Student: The target is NADPH-quinone reductase (Modulator of drug activity B) from Candidatus Kentron sp. FW.

Target sequence: MEIIVVLAHPNNKSFNHAIAGRVVSTLKENGHSVIFHDLYEEQFDPIMTTPELEREYELPPGIRPYCEEIKRADGMIFVHPNWFGQFPAILKGWVDRVFIPGVVHSVPEKDSIVTEGLLRQMTAIAIVTSHVPMEQELKEFGNPLETIWKNCIFGFCAVRDASFVFLTSVFESTSDQRVGWLAEIEELVRSKFPRAHSRI

Starting minibinder: SLEELLEEGRREVKEEARRLIREGYDPSDPEDLEEMKDRMRQVYIRHFKEHGLDRLIDQPPITEELDTLDYKFEQIVEEVAEEEEGGR

Here is the predicted structure of the unmutated complex.
Amino acid sequence: MEIIVVLAHPNNKSFNHAIAGRVVSTLKENGHSVIFHDLYEEQFDPIMTTPELEREYELPPGIRPYCEEIKRADGMIFVHPNWFGQFPAILKGWVDRVFIPGVVHSVPEKDSIVTEGLLRQMTAIAIVTSHVPMEQELKEFGNPLETIWKNCIFGFCAVRDASFVFLTSVFESTSDQRVGWLAEIEELVRSKFPRAHSRI
Amino acid sequence: SLEELLEEGRREVKEEARRLIREGYDPSDPEDLEEMKDRMRQVYIRHFKEHGLDRLIDQPPITEELDTLDYKFEQIVEEVAEEEEGGR
């Protein structure tokens, strides 16, 4: 399988980078092809431009490769922190500019409001870290990122199998807990993207 | 300032690392190192609570500091180990 892994964290020494590293290594050990995007390292430009709003607009050279990757990929995995109950701005901009009509959902006919998702073959995982305890995330903030990833993004695009992993209380976590989280993520990734079979 | 408070907390963490090495923790032993980092993290957590920083832990400037603690603590331990070796 071919799997896209998107990481959004500005520091390559972060726990988010450790998670992404384990995800990538697990996929490769299972014999999958991995396309890895570290958005901060790539200095991805998150600002959608006015021409990109046009129905017949040609994709910018800096955006077209991402769109082409999505069209052929079997999976997508996102790794990012929870900042104000949101994505980092760079990742939101990546979704804005890459998750476009004709790539992730159909272009509606002129007199129709009907669109359909184009990612029916896709398996997707969003992995989010937070320093806030799970109880506070649920009770005070309503866990908005789960709704956004599973319903507004994956669901709208008809992703076949969508998972949301929320690792909370990271600041107060122990080494054993963090090791355990990496092992759980590895197990999830192996389950969702089982070992590839070589054909000679 | 926020930066001064974070630096103060990092100094307290460094003193904990020094104390643990002098108590006989071996930073080259993986089990000892992980226990040292857990002890150092409790010191930093206490510092945050004492200065009201725990109310800011989900803000980007603070989250960046917290997202790299494992690495930062390993760097502090290496620094202290070199200082203790050089001082005999």

Tutor: The structures are computed rather than measured, as is every verdict on whether a change strengthens, weakens or preserves binding.

Student: The first design is D58R/Q59N. In the binder's loop, D58 rests against the target's V132 and Q59 against its F84. What happens?

Tutor: The pair is computed to be favorable and becomes the current lead. R58 lies against the target's F84, V132 and F141 and forms a backbone hydrogen bond with F84, while N59 only grazes F84. Arginine's long chain may cover this hydrophobic patch better than aspartate.

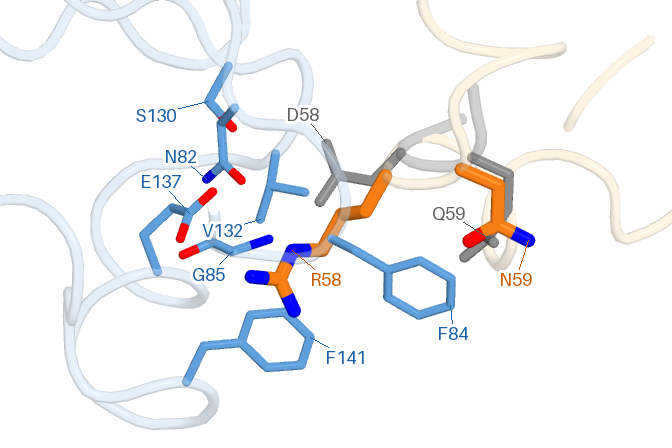
D58R/Q59N near the target's F84, V132 and F141, with old side chains gray, new ones orange and target residues blue. Here and below, any dashes link polar atoms that lie close in one sampled model; some don't hold up in repeat predictions, and the text doesn't count them.

Student: What about I45V/T63S? I45 touches the target's F171 and E172, while T63 hydrogen-bonds to W83 and contacts H131.

Tutor: This is computed to be strongly favorable, and both changes enter the current lead. V45 keeps the same partners, and S63 keeps the W83 bond while adding a backbone hydrogen bond to H131. The binder's R41 gains bonds to the target backbone at V170 and S173. Smaller side chains may allow a closer fit, though neither change can be credited alone.

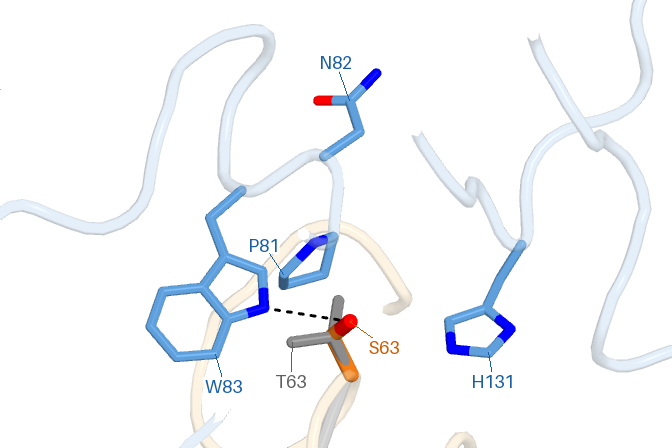
T63S beside the target's W83 and H131.

Student: And R41Y/P60M? R41 bonds to the target backbone at V170, F171 and S173, and P60 sits against W83 and F84.

Tutor: The design is computed to be very unfavorable, with no reliable bound structure. Tyrosine probably cannot replace arginine's spread of hydrogen-bond donors, and losing proline may loosen the loop.

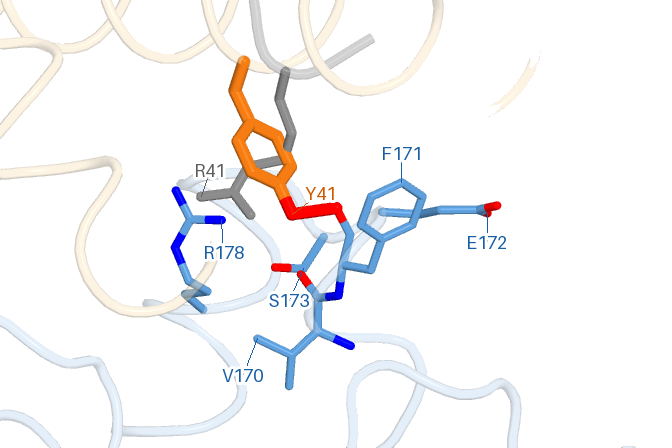
R41Y with the target's V170, F171, S173 and R178.

Student: In D38H/P60L, that proline changes along with D38, which touches the target's T174 and bonds to the backbone and side chain of S175.

Tutor: That combination is computed to be highly unfavorable. L60 keeps proline's partners, but H38 hardly reaches S175, and the binder's E34 loses that serine too. Histidine seems a poor substitute for a compact, charged hydrogen-bond acceptor.

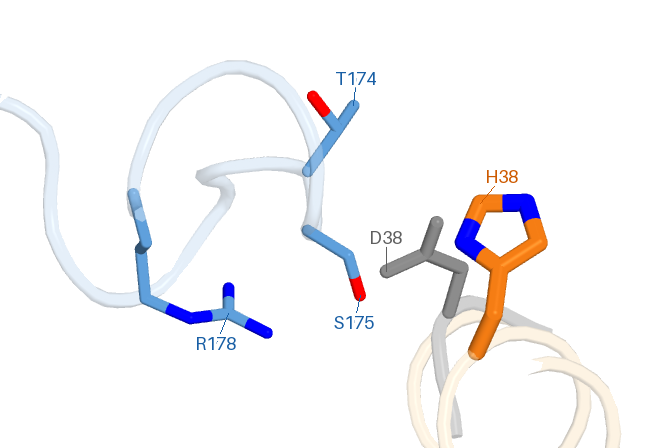
D38H near the target's T174, S175 and R178.

Student: How does L69Y/Y71L fare? L69 lies against the target's F171, and Y71 against its K13.

Tutor: It is computed to be strongly unfavorable, and the binder cannot be placed with confidence. Tyrosine might crowd F171, or leucine might cover K13 less well, but there are no contacts to check.

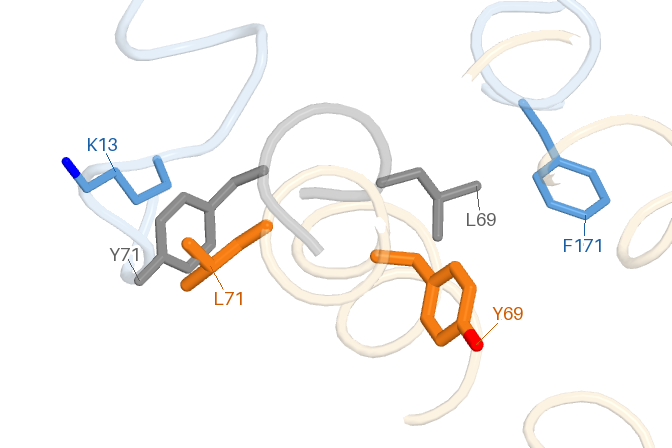
L69Y/Y71L with the target's F171 and K13.

Student: D70S/Y71V changes the same tyrosine, plus D70, which forms a salt bridge with the target's R178.

Tutor: Together they are computed to be very unfavorable. V71 still touches K13, but S70 has no lasting partner. Losing the charge pair is a plausible cost, as is losing the aromatic ring.

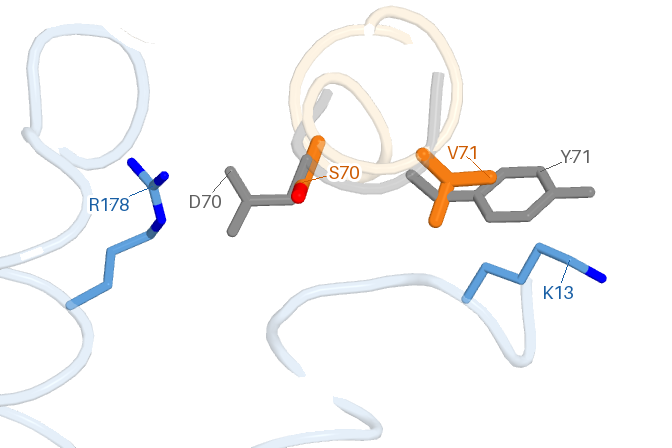
D70S/Y71V beside the target's R178 and K13.

Student: What of K49R/S63L? K49 pairs with the target's E172, and S63 bonds to W83 and H131.

Tutor: These changes are computed to be unfavorable. R49 preserves the salt bridge, whereas L63 makes no stable contact. That points toward the lost serine hydroxyl, which leucine cannot mimic.

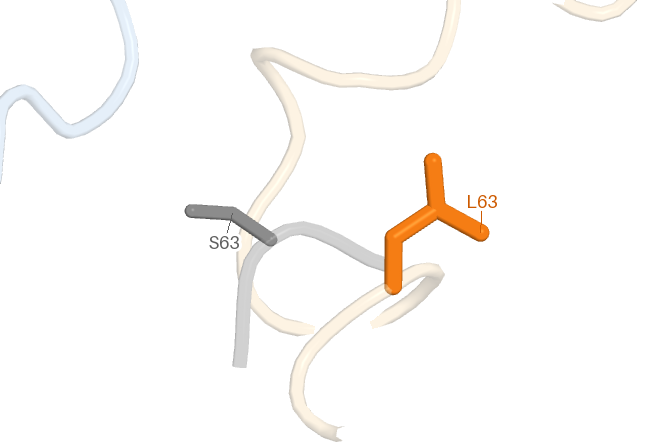
S63L, with the old binder laid onto the new pose and no target residue close enough to draw.

Student: Next is D38H/Y44Q. D38 holds the target's T174 and S175, and Y44 leans on its F171.

Tutor: By a wide margin, it is computed to be unfavorable. Q44 still meets F171, but H38 only brushes T174, and the binder's R41 loses its bond to S173. Both H38 designs shed the aspartate's hydrogen bonds, which casts suspicion on histidine without isolating it.

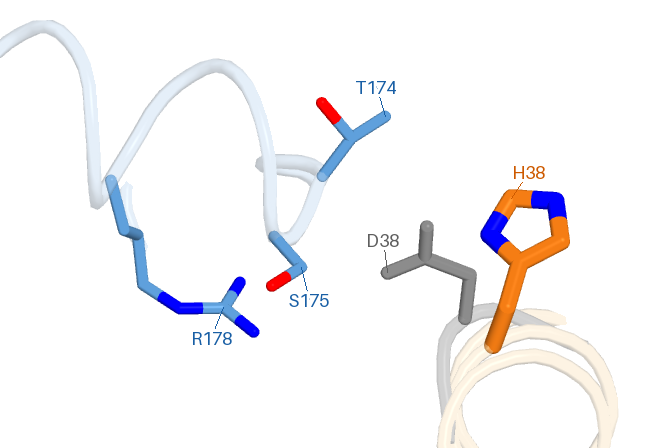
D38H alongside the target's T174, S175 and R178.

Student: And Y44H/S63G, replacing the tyrosine on the target's F171 and the serine bonded to its W83 and H131?

Tutor: This pair is computed to be highly unfavorable. H44 stays on F171, but G63 has no persistent contact. The binder's E64 and D67 also lose their bonds to N11 and H131, respectively, so serine may steady a wider polar network.

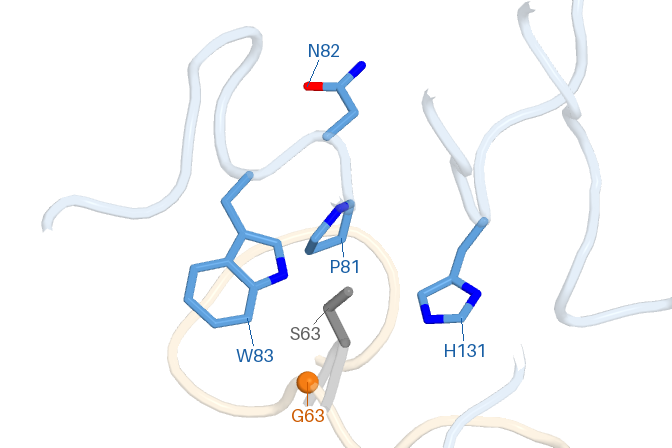
S63G near the target's W83 and H131.

Student: In E34D/D70G, E34 touches and hydrogen-bonds to the target's S175, and D70 pairs with its R178.

Tutor: The result is computed to be unfavorable. D34 touches S175 without the hydrogen bond, and G70 gives up the salt bridge. Glycine may also destabilize the helix.

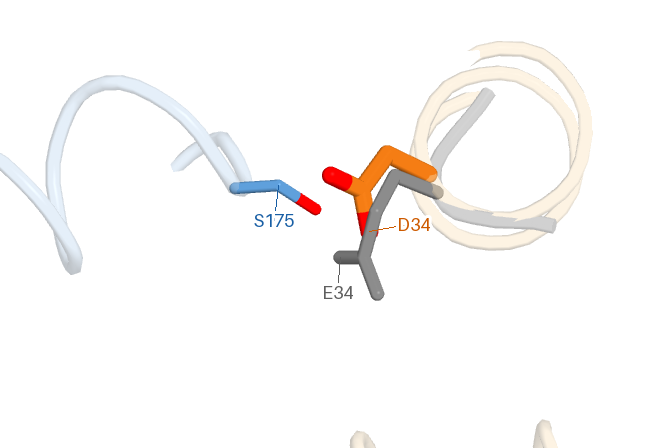
E34D beside the target's S175.

Student: What about E34D/L69G, changing that glutamate on the target's S175 and the leucine on its F171?

Tutor: It is computed to be very unfavorable. D34 again merely touches S175, G69 leaves F171, and the binder's D67 loses its backbone bond with F15. As E34D is shared, L69G appears costlier than D70G, perhaps because it removes hydrophobic packing.

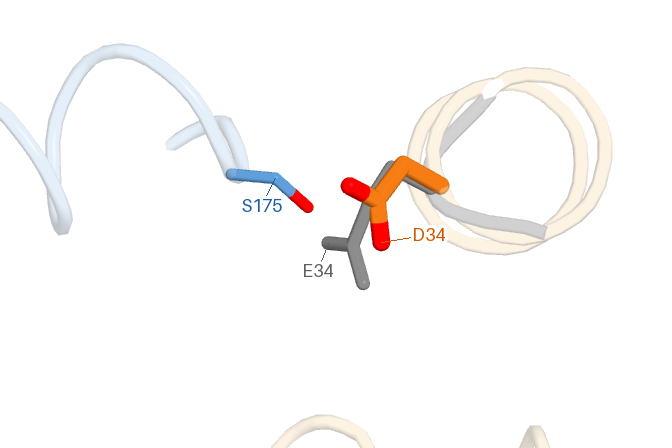
E34D with the target's S175.

Student: How about R58Y/L66N? R58 spans the target's F84, V132 and F141, while L66 contacts H131 and F171.

Tutor: The design is computed to be strongly unfavorable and yields no trustworthy pose. Polar asparagine may suit those rings poorly, and tyrosine may fit less readily than flexible arginine.

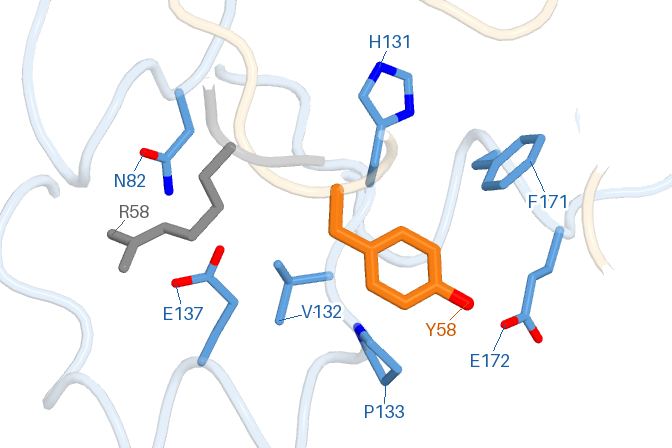
R58Y, laid onto the earlier design's pose, near the target's H131, V132, E137 and F171.

Student: And D38E/V45Y? D38 engages the target's T174 and S175, and V45 meets F171 and E172.

Tutor: This is computed to be unfavorable. E38 bonds to the backbone of S175 but no longer its side chain. Y45 keeps valine's partners and hydrogen-bonds to E172, yet the binder's K49 loses its salt bridge there. The larger residues may displace existing interactions.

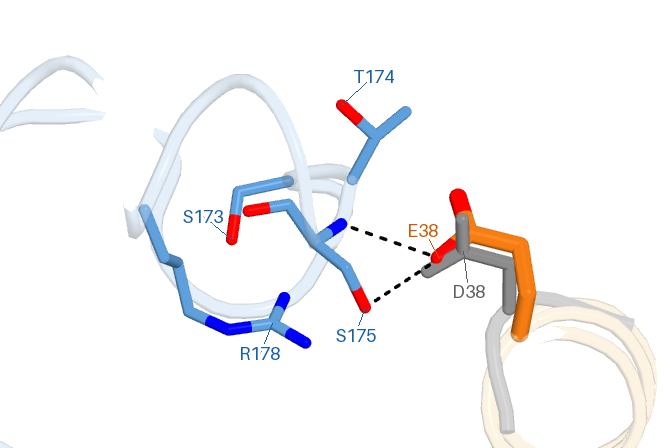
D38E near the target's T174, S175 and R178.

Student: What does E34W/E85G do? E34 bonds to the target's S175, and E85 has no regular target contact.

Tutor: It is computed to be favorable and becomes the current lead. W34 rests on S175 and V179, while G85 stays off the interface. In the binder's loop, R58 gains a salt bridge with E137 and N59 bonds to F84's backbone, though R58 and P60 stop packing against F84. Tryptophan's broad hydrophobic face may help, but its effect is not isolated.

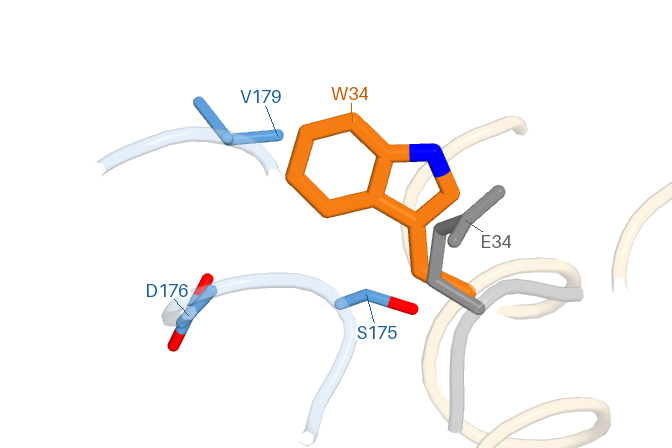
E34W beside the target's S175, D176 and V179.

Student: What about R58M/L66Y? R58 now touches the target's V132 and F141 and pairs with E137, and L66 lies on H131 and F171.

Tutor: The pair is computed to be highly unfavorable. M58 covers F84, V132 and F141, and Y66 keeps leucine's partners, but the E137 salt bridge disappears and the binder's N59 lets go of F84. Hydrophobic contact alone seems not to replace those polar interactions.

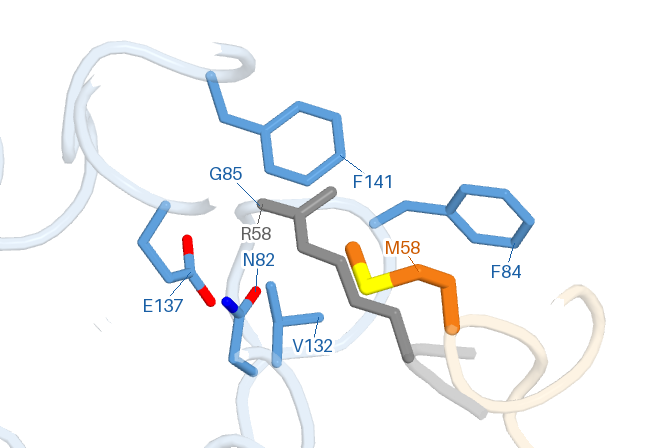
R58M among the target's F84, V132, E137 and F141.

Student: Which design is best overall?

Tutor: The one carrying E34W/I45V/D58R/Q59N/T63S/E85G, which is computed to be far more favorable than the start and has a confidently predicted interface.

Its sequence is: SLEELLEEGRREVKEEARRLIREGYDPSDPEDLWEMKDRMRQVYVRHFKEHGLDRLIRNPPISEELDTLDYKFEQIVEEVAEEEGGGR

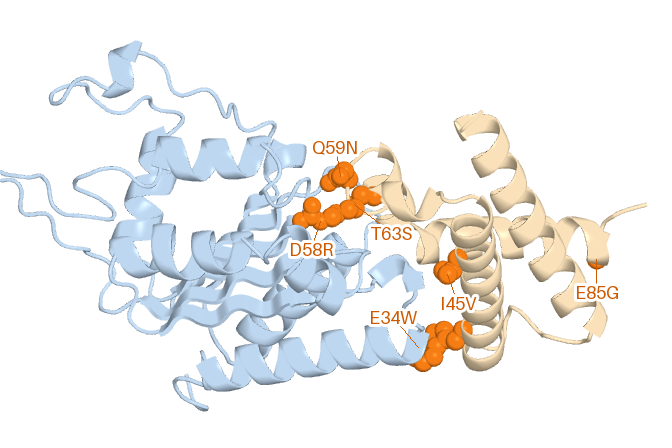
The final complex, with the target pale blue, the binder pale orange and side chains that differ from the start as orange spheres.

Student: What does this target want from a binder?

Tutor: Changes came in pairs, so single preferences are inferences. The predictions favor surrounding the target's F171 with the binder's hydrophobic Y44, V45, F48, I57, L66 and L69, with W34 reaching V179 and Y71 covering K13. They favor a long, positive side chain at binder position 58, lying over V132 and F141 and pairing with E137, followed by N59 on F84 and P60 on W83.

Around these, they favor well-fitted polar groups on the binder: D38 for S175, R41 for the target backbone around F171, a small S63 for W83 and H131, and D67 for H9 and H131. The binder's K49 and D70 supply opposite charges for E172 and R178. The predictions discourage glycine at binder positions 63, 69 and 70, bulkier residues at 38, 45 and 63, and giving up either arginine at 41 or 58.